Interviewer: The target is a PemK/MazF family toxin from a type II toxin-antitoxin system.

Its sequence is: MAGFVKADVVIVPFPFSDLTQAKRRPALVVAVLQGNDLILCQITSRLVTDQYAISLEVDDFSVGSLRQSSNIRPNRLFTADRQIILSKAGQIKPEKLNEVIIKIVEIFQQ

The starting design, a 91-residue minibinder, is: GRLTVEEIFRLNARLARALRRALGSPNVFVEFEISPDPPTEEDREEAAELGRRAARQGYRLFVFFVDLEDARRTRRYLRRALERIERRLSQ

Modelled complex:
Amino acid sequence: MAGFVKADVVIVPFPFSDLTQAKRRPALVVAVLQGNDLILCQITSRLVTDQYAISLEVDDFSVGSLRQSSNIRPNRLFTADRQIILSKAGQIKPEKLNEVIIKIVEIFQQ
Amino acid sequence: GRLTVEEIFRLNARLARALRRALGSPNVFVEFEISPDPPTEEDREEAAELGRRAARQGYRLFVFFVDLEDARRTRRYLRRALERIERRLSQ
Repeated sequence: MAGFVKADVVIVPFPFSDLTQAKRRPALVVAVLQGNDLILCQITSRLVTDQYAISLEVDDFSVGSLRQSSNIRPNRLFTADRQIILSKAGQIKPEKLNEVIIKIVEIFQQ
Repeated sequence: GRLTVEEIFRLNARLARALRRALGSPNVFVEFEISPDPPTEEDREEAAELGRRAARQGYRLFVFFVDLEDARRTRRYLRRALERIERRLSQ
């Protein structure tokens, strides 16, 4: 059974805070905890105007992609049990993951 | 002191685990919405709407607001929430 690792972009079964009617959303794995828990960042195709958003484009993926240009939101973190992950959409490049991790750390060092 | 990434990840995971146990279901999301400002009424209304959407899909979404300007109050708020849930589990 394949596991999940940091940098995976996964599909989760719940609506995000944007205004779309989609029943599933992509999310970025930023930590893998002991047991079955993953820490995820929200990904949205909606325009985000806050200072934290990080662009996510086709060229940022090492495997797979998303159909739409998107934003990673390091200030929207959530935990999910890995059992509820529906699928893996891809994996982002190490340099993009590092950008996200640095931003998360920066948010808490303000 | 300031909130740290490690502390936030730990609290998020503990809340999610406690809620999954209390509800008897793995279908729980715990989201932290992190901001330098306290939540507005619009933020709370959006969180409530997300909770209703999640429920229609068979999931429970709990949203907690993390106020970067008031780390002490945020810590107390999150720890008190966790204590209430864990207390119910021990009864």

Where does it sit on the toxin?

Designer: Its first strand pairs with the target's backbone from Asn75 to Thr79. Its first helix lies alongside, reaching from target Phe108 to Asp37, while other side chains meet the target loop around Pro13 and Phe14. Every structure and outcome here comes from comparing computed models of the interface, not from measurement.

Interviewer: What does the first step, P36N, do?

Designer: It gives a poorer predicted binder, so the start remains the current lead. In a binder loop, proline rests against target Tyr52, whereas asparagine hydrogen-bonds to target Tyr52 and Gln110. Those bonds apparently bring no net benefit, and binder Arg2 stops lying against target Gln109.

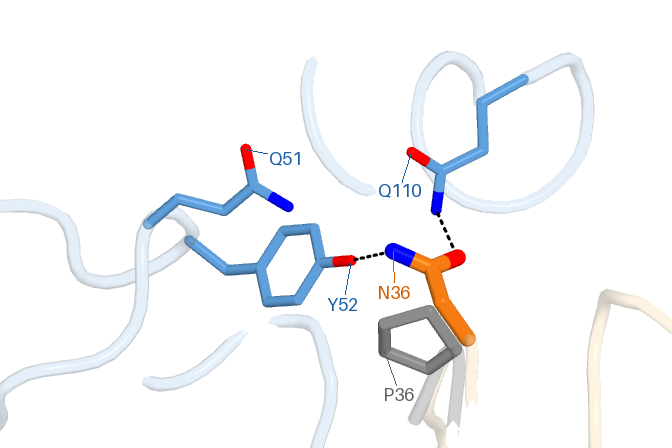
P36N, with the old side chain in gray, the new one in orange, and target Gln51, Tyr52 and Gln110 in blue. In every panel, a dashed line is a polar contact in that particular model; a bond that most other predictions lack is treated as absent in the text.

Interviewer: And L89A?

Designer: That is a better predicted binder and becomes the current lead. Neither side chain at this third-helix position keeps contact with the target, so the contacts don't explain the gain.

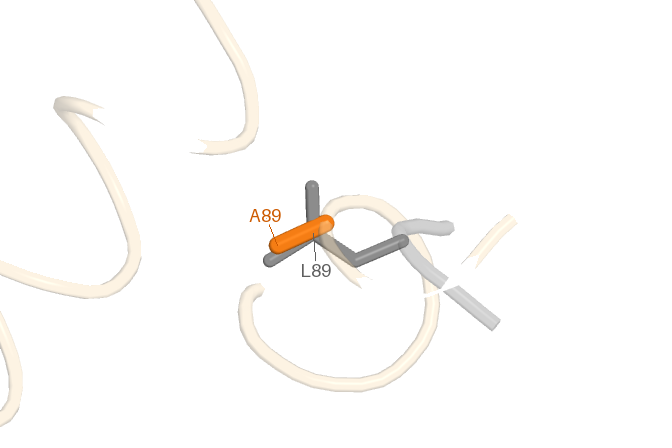
L89A, with no target residue near enough to draw.

Interviewer: How about N12K/R20V?

Designer: The pair makes a far poorer predicted binder, which cannot be placed reliably on the target. In the first helix, binder Asn12 loses its hydrogen bonding to target Thr79, and binder Arg20 its salt bridge to target Asp37. Either mutation, or both, could be responsible.

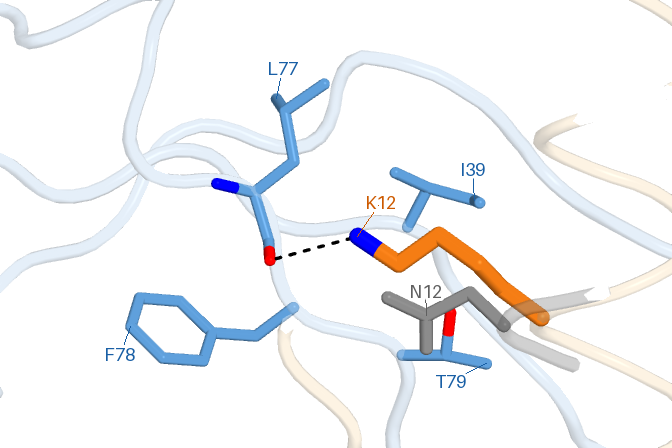
N12K beside target Ile39, Leu77, Phe78 and Thr79.

Interviewer: What happens with I8A?

Designer: The result is a poorer predicted binder. This first-helix position still touches target Phe108, but alanine probably covers the aromatic ring less well than isoleucine does.

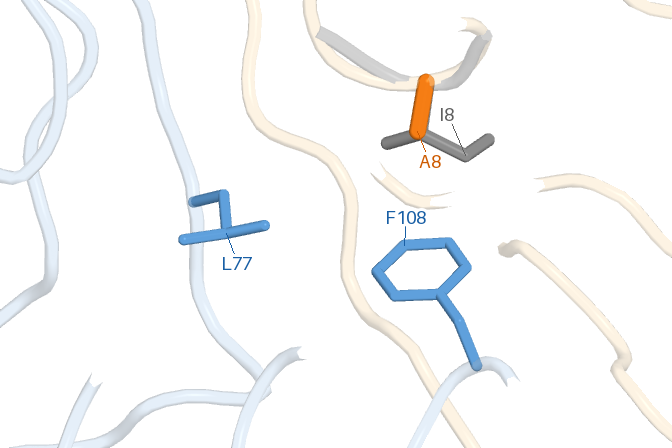
I8A with target Leu77 and Phe108.

Interviewer: What about F9Y/E31S?

Designer: This is a better predicted binder, and both mutations carry forward. In the binder's first helix, Tyr9 keeps phenylalanine's contacts with target Ala31, Ile39 and Leu77. On its first strand, Ser31 gives up glutamate's salt bridge to target Arg76 and only grazes target Gln42, Leu77 and Phe78. Binder Phe29 and Ala54 pick up target Phe16 and Phe14 respectively, while some other contacts disappear. Neither mutation can be credited alone.

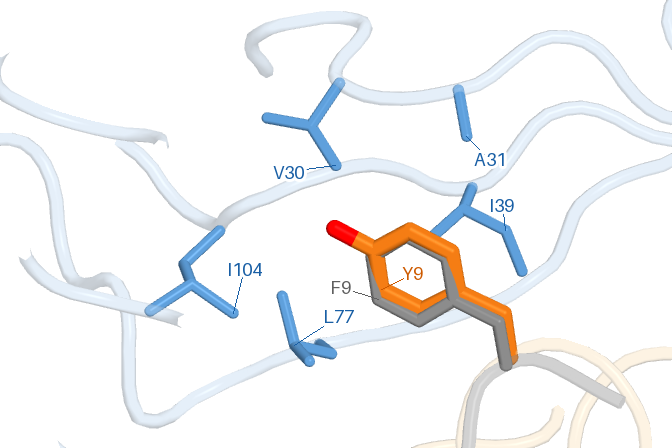
F9Y among target Val30, Ala31, Ile39, Leu77 and Ile104.

Interviewer: How does I8V fare?

Designer: It is a far poorer predicted binder. Valine still meets target Phe108, but binder Phe29 loses target Phe16, and binder Arg53 its hydrogen bond to the backbone of target Thr20. Both shorter replacements suggest that isoleucine's bulk matters. Size doesn't explain why valine costs more than alanine, though they enter different leads.

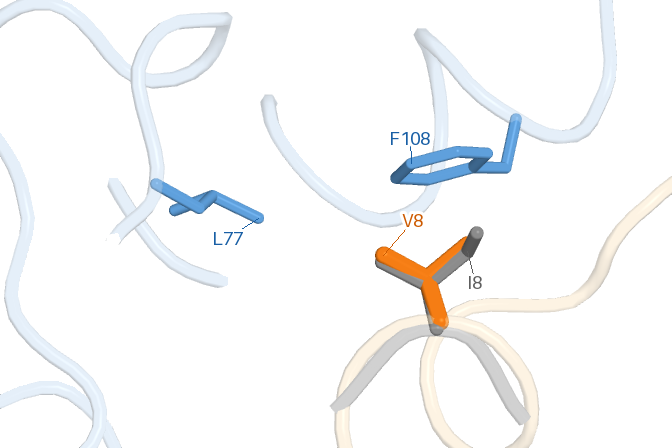
I8V with target Leu77 and Phe108.

Interviewer: And N12L?

Designer: A better predicted binder results, and it takes over as the current lead. Asparagine's hydrogen bond to target Thr79 gives way to leucine nestling against target Ile39, Leu77, Phe78 and Thr79. That largely nonpolar patch plausibly suits a hydrocarbon better than an amide. Binder Tyr9 also gains target Leu33, and binder Ala13 gains target Asp37.

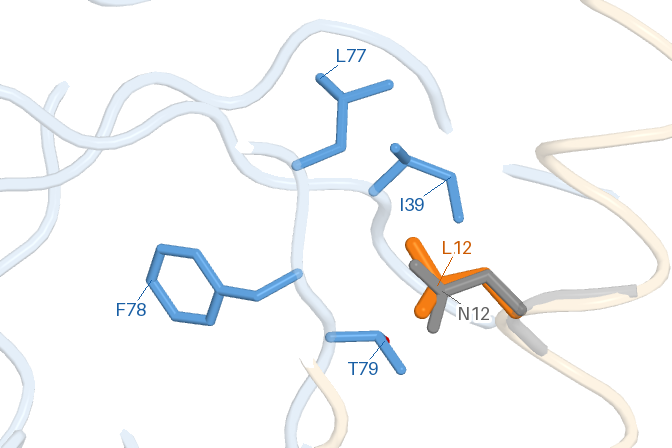
N12L beside target Ile39, Leu77, Phe78 and Thr79.

Interviewer: What does E69R do?

Designer: It gives a comparable predicted binder and isn't kept. The charge reverses in a binder loop, but neither residue holds on to the target.

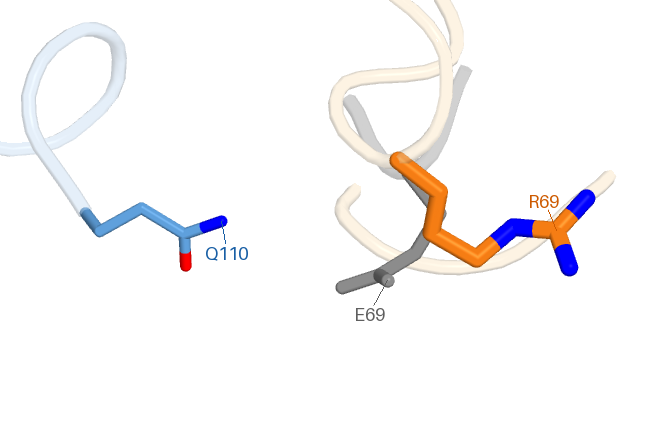
E69R with target Gln110.

Interviewer: What comes of L11F/L50A?

Designer: The design is about as good a predicted binder, so the current lead stays. Binder position 11, in the first helix, has no lasting target contact either way, and position 50, in the second, just brushes target Pro15 before and after. Binder Leu12 loses target Thr79 without evident cost.

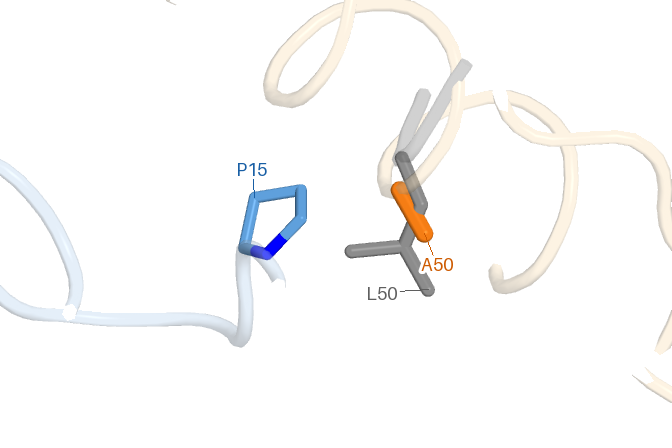
L50A with target Pro15.

Interviewer: And Y59N/L61M?

Designer: Together they make a poorer predicted binder. The binder's loop residue Tyr59 lies against target Pro13 and Ile84, while asparagine instead hydrogen-bonds to that proline's backbone. On the binder's second strand, Met61 keeps target Phe14 and adds Pro15. Binder Arg20 also loses its salt bridge to target Asp81. Removing the ring may be the cost, but this step doesn't separate the mutations.

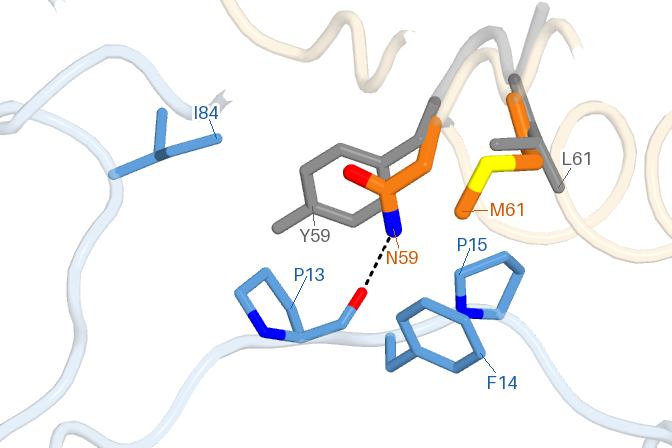
Y59N/L61M near target Pro13, Phe14, Pro15 and Ile84.

Interviewer: How about Q57R?

Designer: It is neither a better nor a poorer predicted binder, and is left behind. This second-helix residue still touches target Lys23 and adds a hydrogen bond to its backbone, which perhaps only replaces bonding to water.

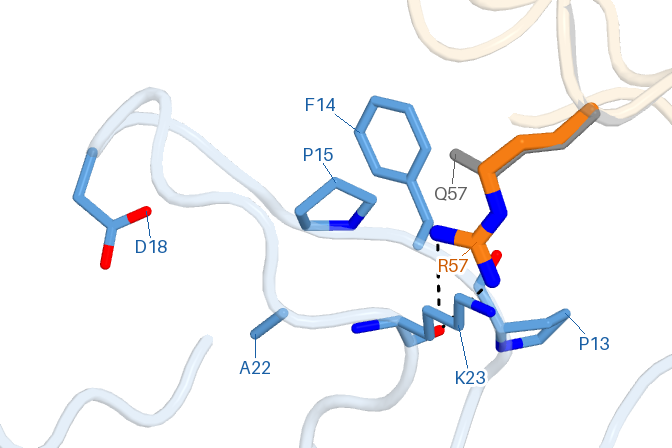
Q57R with target Pro13, Phe14, Pro15, Asp18, Ala22 and Lys23.

Interviewer: What happens with L3R?

Designer: That makes a much poorer predicted binder. Leucine, in the binder's opening loop, leans on target Phe108, whereas arginine finds no stable partner. Binder Leu12 also loses target Ile39 and Leu77, suggesting that this nonpolar contact helps seat the first helix.

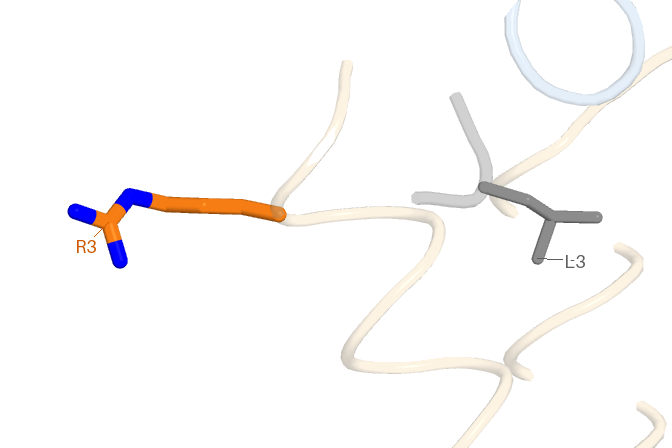
L3R, with the old binder laid onto the new pose and no target residue near enough to draw.

Interviewer: And V30Y?

Designer: It is a far poorer predicted binder, with no trustworthy placement on the target. In the binder's first strand, Val30 pairs backbone to backbone with target Thr79. Tyrosine could make the same bond, so its bulk may be the problem, though the uncertain structure can't confirm that.

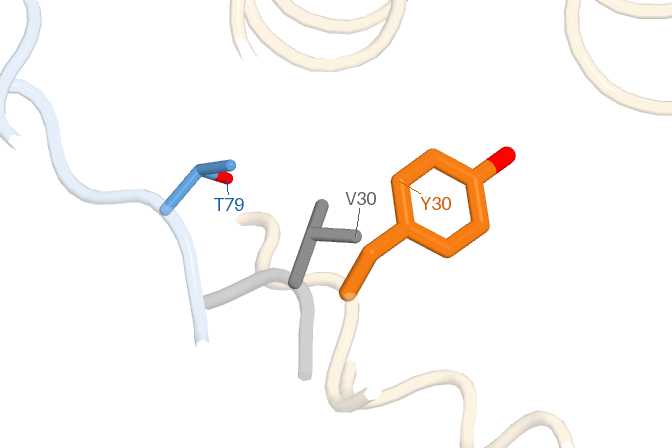
V30Y with target Thr79.

Interviewer: What does P36D/E41Q do?

Designer: The pair yields an equivalent predicted binder and isn't adopted. Binder Asp36 trades proline's contact with target Tyr52 for a hydrogen bond to target Gln51. Binder position 41, in the second helix, has no persistent target contact either way. Given this result, losing proline may not be the whole explanation for P36N.

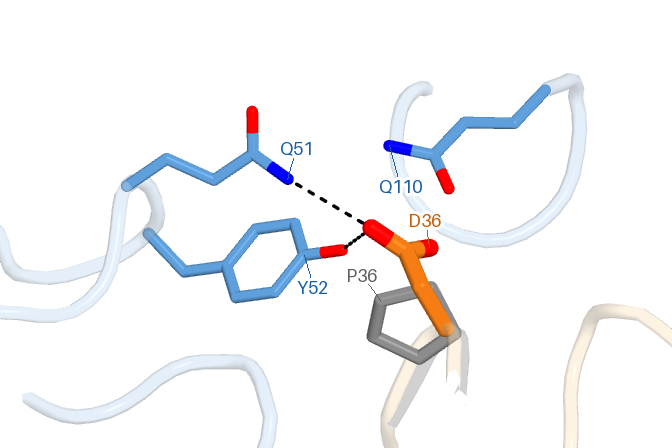
P36D near target Gln51, Tyr52 and Gln110.

Interviewer: How does I34K fare?

Designer: A much poorer predicted binder comes out. This first-strand residue keeps its backbone pairing with target Asn75 and its contact with target Phe108, but exchanges target Leu77 for Ile107. Binder Leu3 and Val5 both lose target Phe108, so the charge probably unsettles that nonpolar cluster.

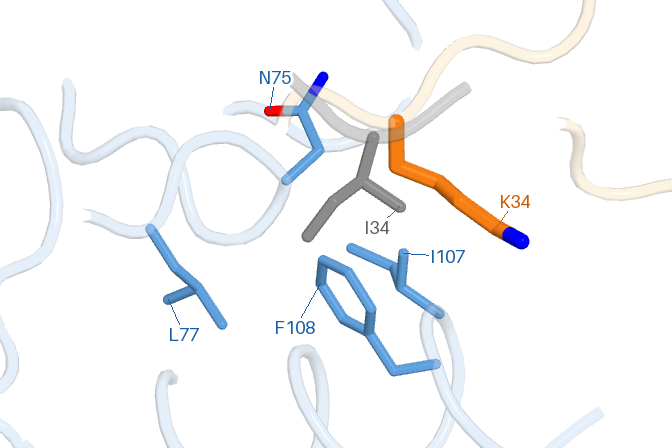
I34K among target Asn75, Leu77, Ile107 and Phe108.

Interviewer: And L50G?

Designer: As a predicted binder it is about the same, and the current lead stands. Glycine skims target Pro15 just as leucine and alanine do, so this side chain seems to contribute little.

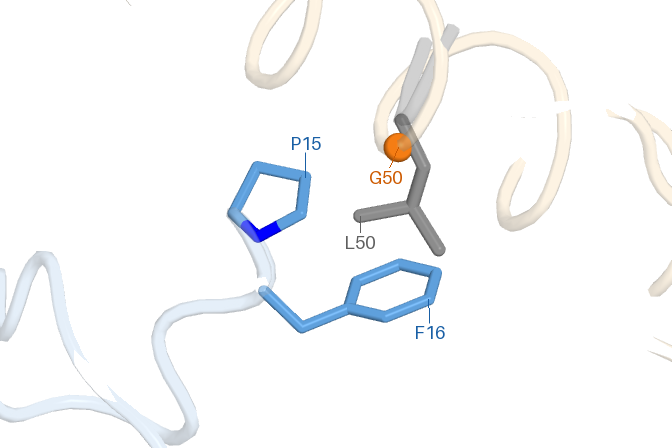
L50G with target Pro15 and Phe16.

Interviewer: What about E33T?

Designer: It is a similar predicted binder and isn't carried forward. On the binder's first strand, threonine stays against target Arg76 without glutamate's salt bridge, so that charge pair appears dispensable.

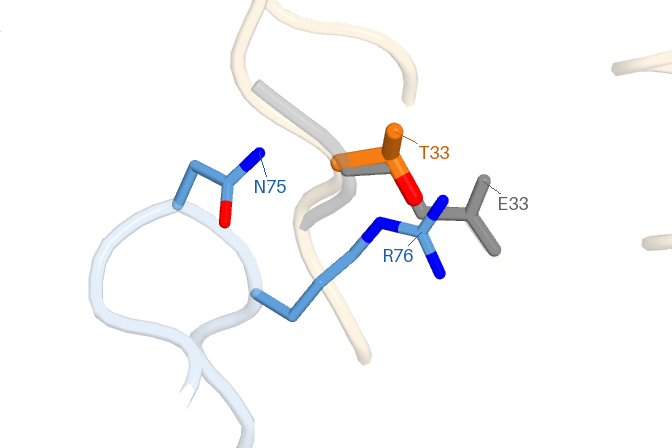
E33T beside target Asn75 and Arg76.

Interviewer: Which design is best overall?

Designer: The one carrying F9Y/N12L/E31S/L89A. It is a far better predicted binder than the start, with a confidently modelled interface.

Its sequence is: GRLTVEEIYRLLARLARALRRALGSPNVFVSFEISPDPPTEEDREEAAELGRRAARQGYRLFVFFVDLEDARRTRRYLRRALERIERRASQ

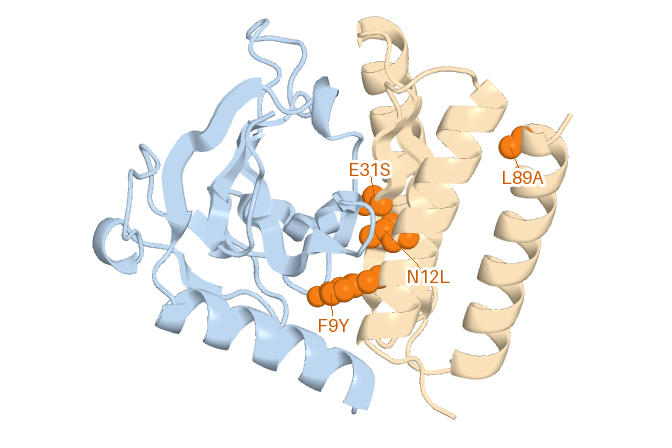
The final complex, with the target in pale blue, the binder in pale orange, and the F9Y/N12L/E31S/L89A side chains as orange spheres.

Interviewer: So what does this target want from a binder?

Designer: The predictions favor a paired strand flanked by nonpolar side chains. Binder Val30, Phe32 and Ile34 bond through their backbones to target Thr79, Leu77 and Asn75. Binder Leu3, Ile8 and Ile34 gather around target Phe108, and binder Leu12 covers target Ile39 and Leu77, with an aromatic residue nearby at binder position 9. Binder Tyr59 and Arg20 may be worth keeping, though each changes only alongside another mutation.

They disfavor positive charge at binder positions 3 and 34, shorter side chains at 8, and a bulky ring at 30. Extra hydrogen bonds from binder positions 36 and 57 bring no predicted gain, so the priority is a close nonpolar fit around target Leu77 and Phe108.